Interviewer: What is the target?

Designer: A peptidylprolyl isomerase from the fungal family Mortierellaceae, possibly just one domain of it. The site combines strands bearing aromatic side chains with neighbouring loops.

Interviewer: The target sequence is: MRYAIAAIAVFLLASHISAEKAPPTKLQIGIKARNPDPNCVKSKDGDLLSMDYTGTLWSNGKQFDTSIGRGPFTFNLGEGSVIQGWDQGLRGMCVGEKRKLIIPSDLAYGDRAAGAHIPANSALVFEVELLELNGVGKDGKKSDEESDKSSEDTKDEL

The starting design, a 64-residue minibinder, is: MTEEEKKAAAEEEEINDKMRAAAEANDKEEFDKLEKEYKEIAEANGVGIAQHHKTVTILRRLFQ

Predicted starting complex, target first:
Amino acid sequence: MRYAIAAIAVFLLASHISAEKAPPTKLQIGIKARNPDPNCVKSKDGDLLSMDYTGTLWSNGKQFDTSIGRGPFTFNLGEGSVIQGWDQGLRGMCVGEKRKLIIPSDLAYGDRAAGAHIPANSALVFEVELLELNGVGKDGKKSDEESDKSSEDTKDEL
Amino acid sequence: MTEEEKKAAAEEEEINDKMRAAAEANDKEEFDKLEKEYKEIAEANGVGIAQHHKTVTILRRLFQ
Repeated sequence: MRYAIAAIAVFLLASHISAEKAPPTKLQIGIKARNPDPNCVKSKDGDLLSMDYTGTLWSNGKQFDTSIGRGPFTFNLGEGSVIQGWDQGLRGMCVGEKRKLIIPSDLAYGDRAAGAHIPANSALVFEVELLELNGVGKDGKKSDEESDKSSEDTKDEL
Repeated sequence: MTEEEKKAAAEEEEINDKMRAAAEANDKEEFDKLEKEYKEIAEANGVGIAQHHKTVTILRRLFQ
């Protein structure tokens, strides 16, 4: 009787520990919102992307970085100016698309810590939105200051 | 902008200039030391990690 109770407790502890700590080993891409136009222009290597993003640690969900409150982040895709998980996970995006990226540590910062916020061997989670592609926003003409020859520029006019 | 924010911005600019000079001189050892210092300053000032990673990566292209 006593040994059976002890064995059950040991199994429960072991299963909790092993089940909850396996970090991701491959890039995972979740599409959270799509551009409804099937012919939308998709991002490719060399394109200039303007993004909103929020990054959290996979292990504990703590936020380590965000563009919110600082303005959109811009970079050229596929040129190694961002972590590999971004260069791989942000291909084929249309403007207005939102993604969740789960990035293993070897496609992020690897076995090096990044200051106090990102420990060594950290998998990262990013929620991202493509705001502009090569200077073109979600409506194709939203960033054009001269495209509103109709009366739409005064919808909020007093 | 506070005096502390102005000092922090000047510190970041100074170390960015030192990293540029080290890369142009092909001094990899000095650049790596400066990069560590730069990331600590950027973290203390609330600069986004995507931004300072991009900055360092672009500066590394100055190596011959």

How do they meet?

Designer: Mainly through the binder's third helix, which lies against the target's Tyr53, Phe73, Val82 and Tyr109. Every structure and outcome here is computed, not measured. Each step alters the best design so far, the incumbent, and is compared with it.

Interviewer: We begin with I49P, Q51T and R61K. Binder Ile49 packs against target Tyr109 and Ile118, and its backbone hydrogen-bonds to target Asp65. Binder Gln51 touches target Phe73, while binder Arg61 bonds to the backbone of target Glu79.

Designer: A large predicted loss, with no reliable pose. Proline lacks a backbone NH, which could cost the Asp65 bond, though the other substitutions may contribute.

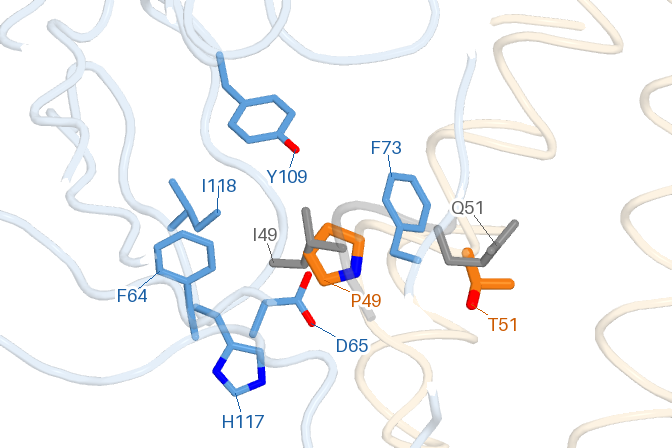
I49P and Q51T overlaid on the incumbent's pose near target Asp65, Phe73 and Tyr109, with old side chains gray, new ones orange and target residues blue. The close-ups each come from a single predicted structure, whose polar contacts are dashed; some don't hold up in repeat predictions, and the text doesn't count them.

Interviewer: What about G48R, T57R and R61E? Binder Gly48 grazes target Asp65 and Arg70, binder Thr57 rests on target Ser81, and binder Arg61 has its backbone partner.

Designer: They are expected to reduce affinity sharply, and the placement is uncertain. Glutamate cannot donate arginine's hydrogen bond, which may be part of it.

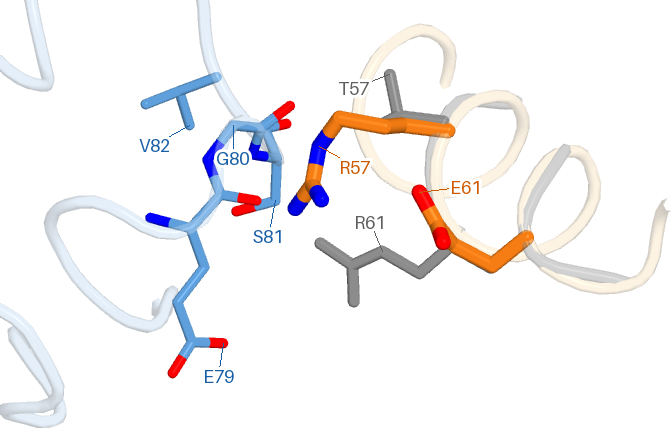
T57R and R61E overlaid on the incumbent's pose beside target Glu79 and Ser81.

Interviewer: And E43Q, G46A and R61I? Binder Glu43 packs on target Gly115 and Ala116, bonding to the latter's backbone and to target His117. The backbone of binder Gly46 bonds to target Arg70, and Arg61 changes again.

Designer: The predicted loss is large, and no convincing complex emerges. Isoleucine offers no side-chain hydrogen bond, and the binder's loop may need glycine's flexibility.

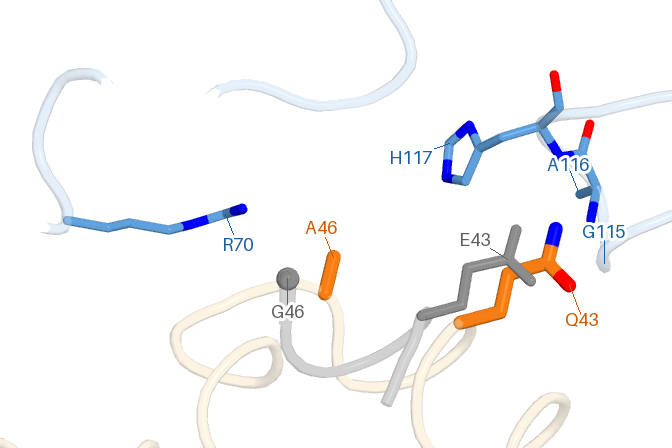
E43Q and G46A overlaid on the incumbent's pose near target Arg70, Ala116 and His117.

Interviewer: E43K, V47I and K54E? Besides Glu43, these replace binder Val47, which brushes target Arg70, and binder Lys54, which lies on target Phe73 and bonds to the backbone of target Thr74.

Designer: Another large predicted loss, without a dependable pose. Both charge reversals hit hydrogen-bonding residues, so either could be responsible.

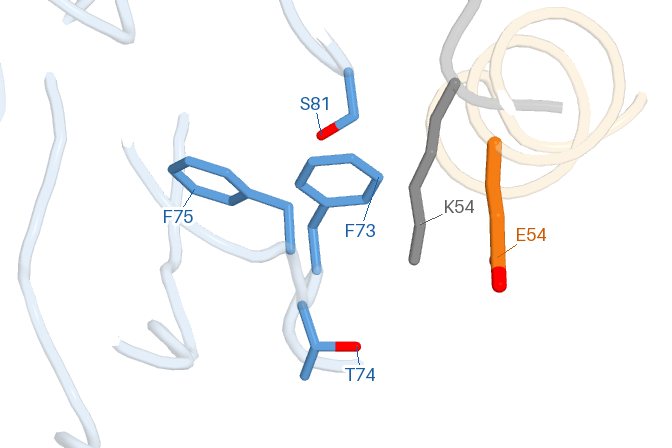
K54E overlaid on the incumbent's pose beside target Phe73 and Thr74.

Interviewer: Next come G46L, I49M and H53R. Binder Gly46 and Ile49 hold the contacts described, and binder His53 packs against target Val82 and Tyr109.

Designer: Expect greatly reduced affinity. The binder finds no clear position. Arginine may suit that largely nonpolar patch poorly, and the loop glycine is gone too.

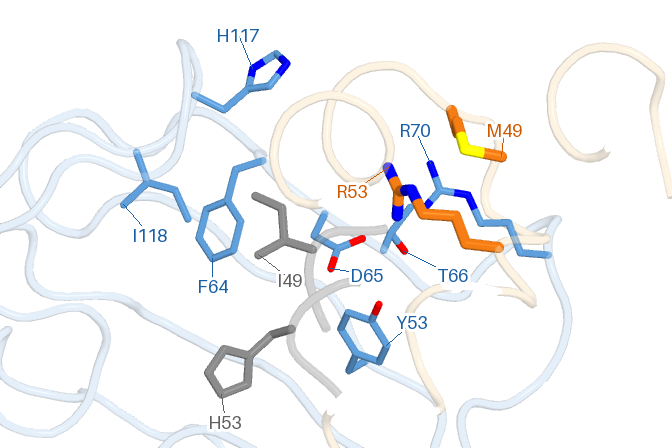
H53R and I49M overlaid on the incumbent's pose near target Asp65, His117 and Ile118.

Interviewer: What of A50E, H53Y and K54H? Binder Ala50 sits against the target's Tyr53 and Phe73, its backbone bonded to target Asp65. Binder His53 and Lys54 give up their side chains as well.

Designer: Together they bring a large predicted loss and no trustworthy pose. Burying glutamate among aromatic rings, near an aspartate, is plausibly costly, but no substitution is isolated.

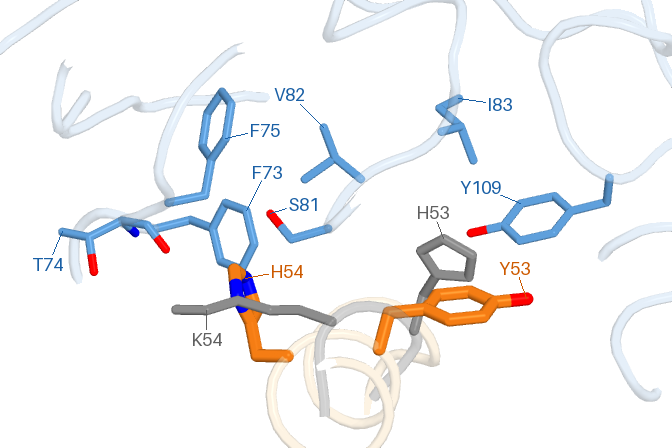
K54H and H53Y overlaid on the incumbent's pose near target Phe73, Thr74, Val82 and Tyr109.

Interviewer: Then K33R, K39E and I49Q? Neither binder lysine has a steady target contact, while binder Ile49 lies against target Tyr109 and Ile118.

Designer: A large predicted gain, making this the incumbent. Binder Gln49 keeps isoleucine's contacts and adds packing on target Asp65 and Ala114. Binder Glu39 touches target Gly115 and bonds to its backbone, while binder Arg33 makes no lasting contact. Meanwhile binder Glu43 loses its Gly115 packing and Ala116 bond, and binder Thr57 eases off target Ser81. Glutamine may suit a partly polar cleft, and glutamate may secure the target's loop, but the credit cannot be divided.

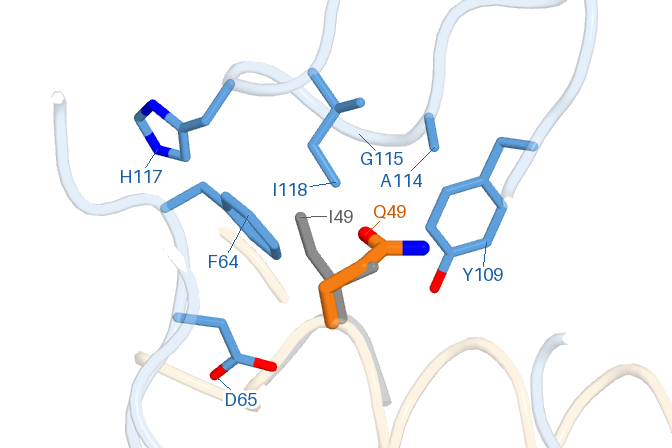
I49Q among target Asp65, Tyr109, Ala114 and Ile118.

Interviewer: On that design, E11Q, H52F and H53Y? Binder Glu11 and His52 have no stable contacts, and binder His53 touches target Val82 and Tyr109.

Designer: This is expected to enhance affinity, and all three carry forward. Binder Tyr53 retains those partners and adds target Ser81 and Ile83, while binder Gln11 and Phe52 gain no steady ones. The larger ring probably covers the patch better. H53Y also appeared in a predicted loss, so its companions matter.

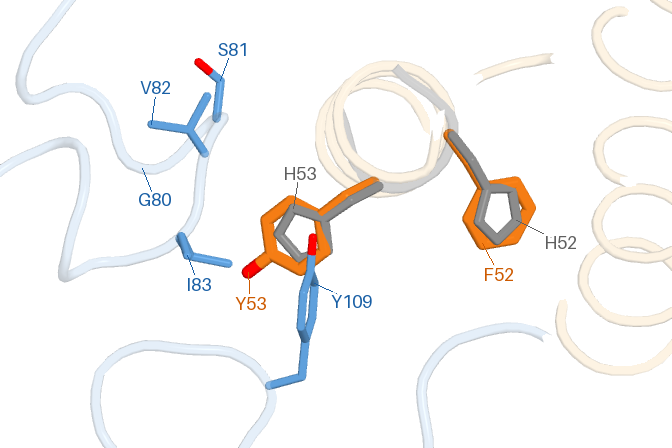
H53Y and H52F near target Ser81, Val82, Ile83 and Tyr109.

Interviewer: How about N16P, Q49N and L59D? Of these binder residues, only Gln49 steadily engages the target, in the cleft by Asp65 and Tyr109.

Designer: The result is a large predicted loss, with the pose unresolved. Asparagine may be too short to span the cleft, and proline and aspartate could destabilize the binder's helices.

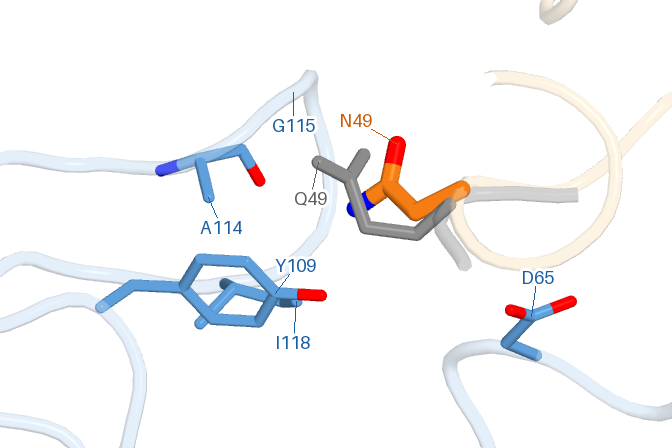
Q49N overlaid on the incumbent's pose near target Asp65, Tyr109 and Ala114.

Interviewer: Q11K, D32E and A50M? Binder Gln11 and Asp32 lack steady contacts, and binder Ala50 meets the target's Tyr53, Phe73 and Asp65.

Designer: They are expected to reduce affinity. Yet binder Met50 keeps alanine's contacts and reaches target Val82, Trp86 and Phe126. The contacts don't explain the outcome; filling more of a pocket need not improve a design.

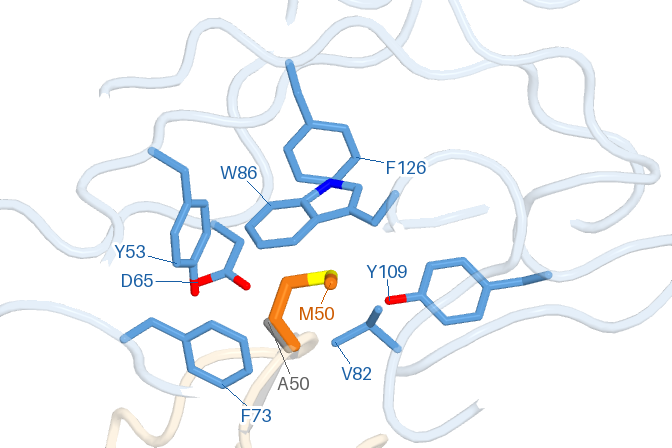
A50M among target Tyr53, Phe73, Trp86 and Phe126.

Interviewer: And E13D, Q49N and A50V? Binder Glu13 has no regular partner, while binder Gln49 and Ala50 both bond to target Asp65 through their backbones.

Designer: The predicted loss is large, and the docking unreliable. Shortening glutamine or putting branched valine in the helix might disturb that anchor.

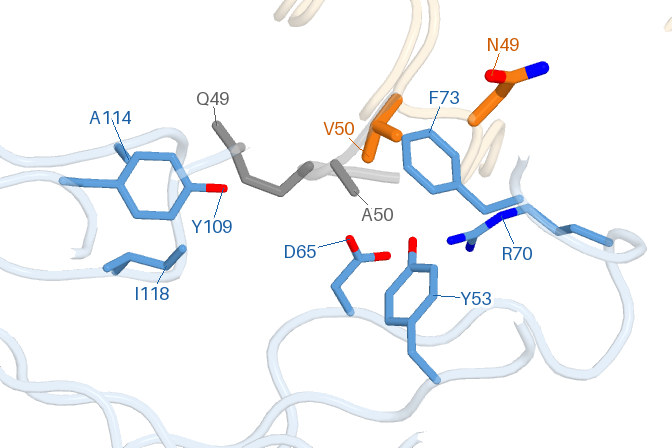
A50V and Q49N overlaid on the incumbent's pose near target Tyr53, Asp65 and Phe73.

Interviewer: What about E13Q, Y53H and T57M? Binder Glu13 is free of steady contacts, binder Tyr53 covers target Ser81, Val82, Ile83 and Tyr109, and binder Thr57 skims target Gly80 and Ser81.

Designer: Affinity is expected to fall steeply. The pose shifts, leaving binder His53 on target Tyr109 and Ala114, and binder Met57 on target Ser81 and Val82. Binder Gln13 still has no steady partner. This supports tyrosine's value, although methionine could also be displacing the helix.

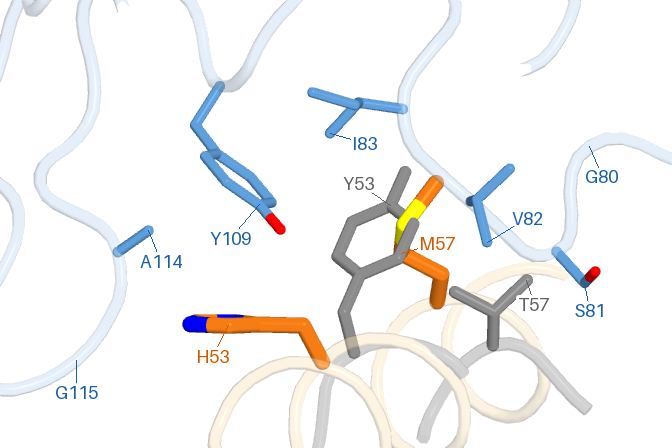
Y53H and T57M near target Ser81, Val82, Tyr109 and Ala114.

Interviewer: D17Q, E43R and G48Y? Binder Asp17 has no firm contact, binder Glu43 bonds to target His117, and binder Gly48 lies just within reach of target Asp65 and Arg70.

Designer: A large predicted loss, with a doubtful pose. Arginine may be a poorer partner for histidine, and tyrosine may crowd the binder's loop.

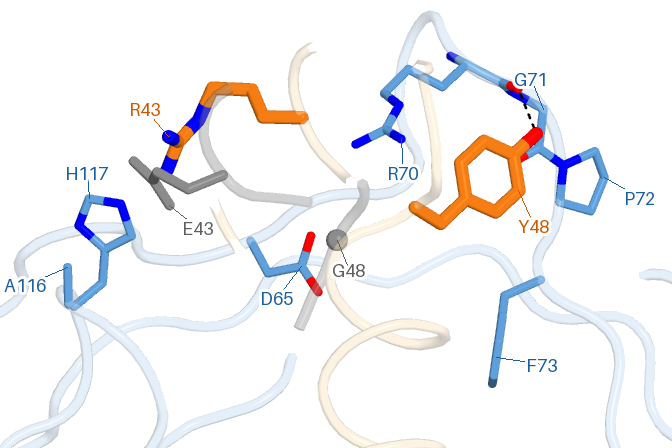
G48Y and E43R near target Asp65, Arg70 and His117.

Interviewer: Now E13Y, R20D and A50W. Binder Glu13 has no steady partner, binder Arg20 bonds to target Thr154 and packs on target Lys155, and binder Ala50 faces the aromatic pocket.

Designer: These should reduce affinity greatly, by prediction, and no arrangement is convincing. Rigid tryptophan may not fit where flexible methionine does, and aspartate lacks arginine's reach.

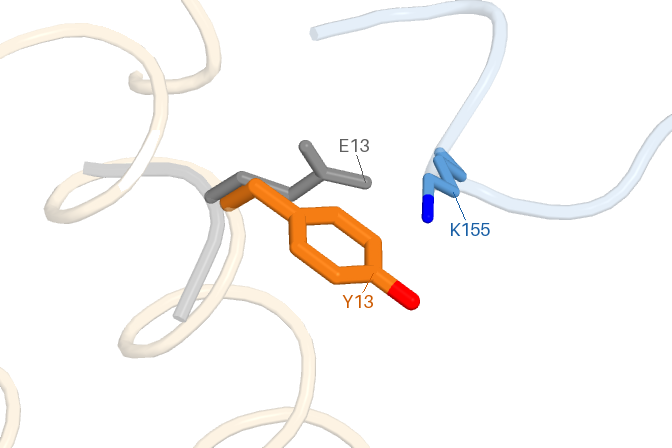
E13Y overlaid on the incumbent's pose beside target Lys155.

Interviewer: E43P, A50L and K54F? The old binder residues contact target His117, the aromatic pocket, and target Phe73 and Thr74, respectively.

Designer: Here the predicted loss is again large, with no settled pose. Proline and phenylalanine cannot make side-chain hydrogen bonds, and leucine may fit awkwardly.

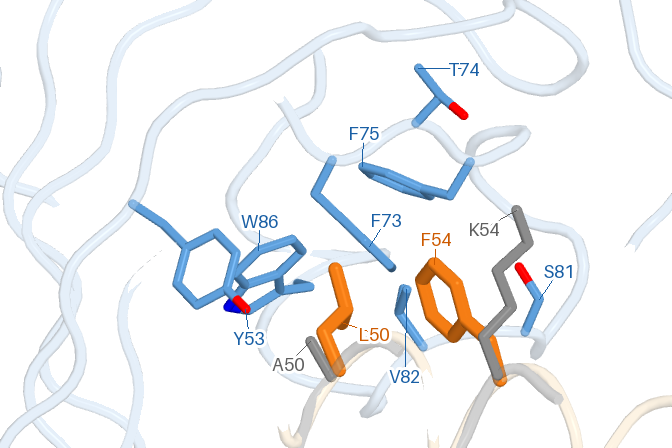
K54F and A50L overlaid on the incumbent's pose near target Tyr53, Phe73 and Thr74.

Interviewer: What of E43K, Q51I and R61K? These binder positions touch target His117, Phe73 and Glu79, in that order.

Designer: They are expected to reduce affinity markedly, and the pose is uncertain. Lysine keeps arginine's charge but may miss its hydrogen-bond geometry; the other substitutions could matter as much.

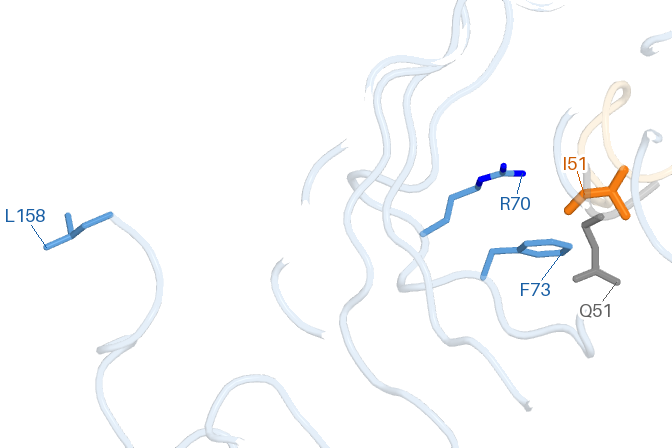
Q51I near target Arg70, Phe73 and Leu158.

Interviewer: And G48E, Q51F and Y53I? Binder Gly48 is at the fringe of target Asp65 and Arg70, binder Gln51 rests on target Phe73, and binder Tyr53 covers the patch around target Val82.

Designer: A large predicted loss follows, without a credible complex. Isoleucine presumably covers less than tyrosine, and the loop may tolerate losing glycine poorly.

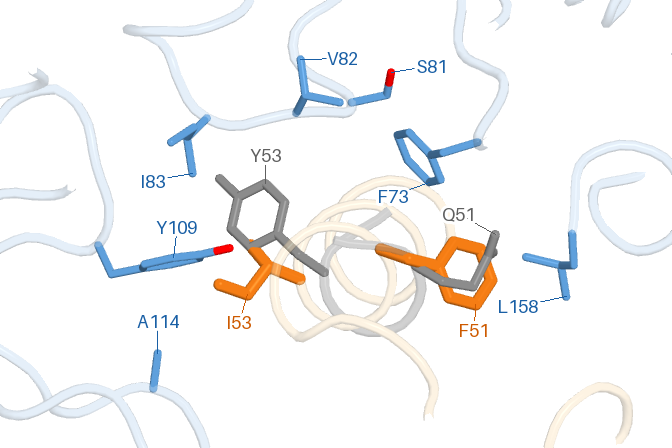
Y53I and Q51F overlaid on the incumbent's pose near target Phe73, Val82 and Tyr109.

Interviewer: How do E13P, Q49H and T57A fare? Binder Glu13 lacks a steady contact, binder Gln49 fills the cleft by target Tyr109, and binder Thr57 grazes target Gly80 and Ser81.

Designer: They are expected to reduce affinity substantially, and no pose is dependable. Histidine's ring may not follow glutamine's path, while proline could disrupt the binder's first helix.

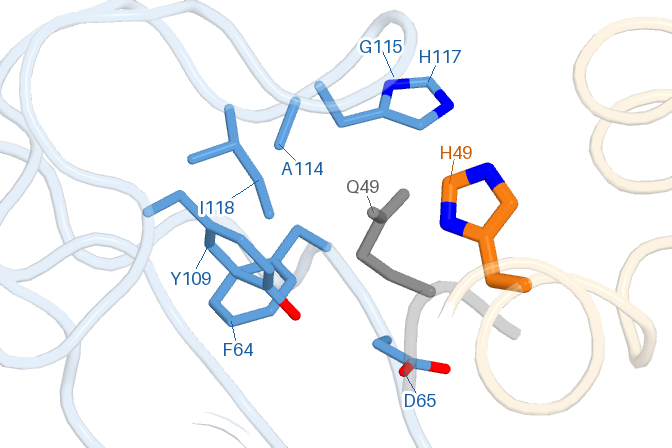
Q49H overlaid on the incumbent's pose near target Asp65, Tyr109 and Ile118.

Interviewer: Which design comes out best?

Designer: The one carrying E11Q, K33R, K39E, I49Q, H52F and H53Y, a large predicted gain over the start, with a confidently modelled interface. Its sequence is: MTEEEKKAAAQEEEINDKMRAAAEANDKEEFDRLEKEYEEIAEANGVGQAQFYKTVTILRRLFQ

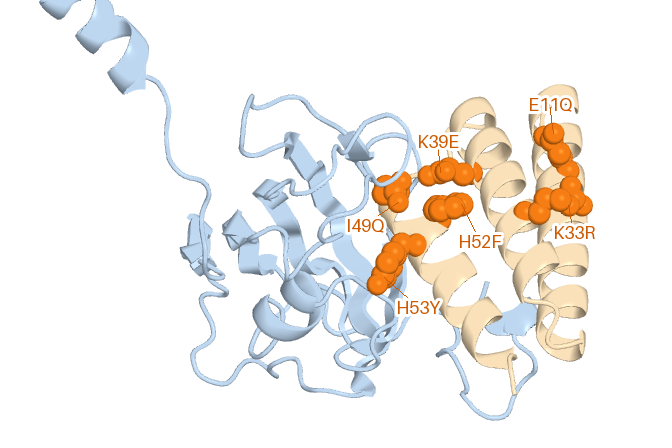
The whole final complex, with the target pale blue, the binder pale orange and side chains that differ from the start as orange spheres.

Interviewer: So what does this target want from a binder?

Designer: The predictions favor a third helix with Gln49 in the partly polar cleft, a small Ala50 facing the aromatic pocket, and both backbones bonded to target Asp65. They favor binder Tyr53 across target Ser81, Val82, Ile83 and Tyr109, with binder Gln51 and Lys54 on target Phe73.

Around that core, they favor polar links: binder Glu39 to target Gly115, binder Glu43 to target His117, the binder's Gly46 backbone to target Arg70, and binder Lys54 and Arg61 to the backbones of target Thr74 and Glu79. Binder Arg20, Ile58 and Leu62 also meet the target's helix around Thr154.

They disfavor enlarging binder Ala50, replacing the loop glycines, putting proline in helices, and exchanging binder Glu43, Lys54 or Arg61. Because substitutions come in groups, those preferences are inferences about each position.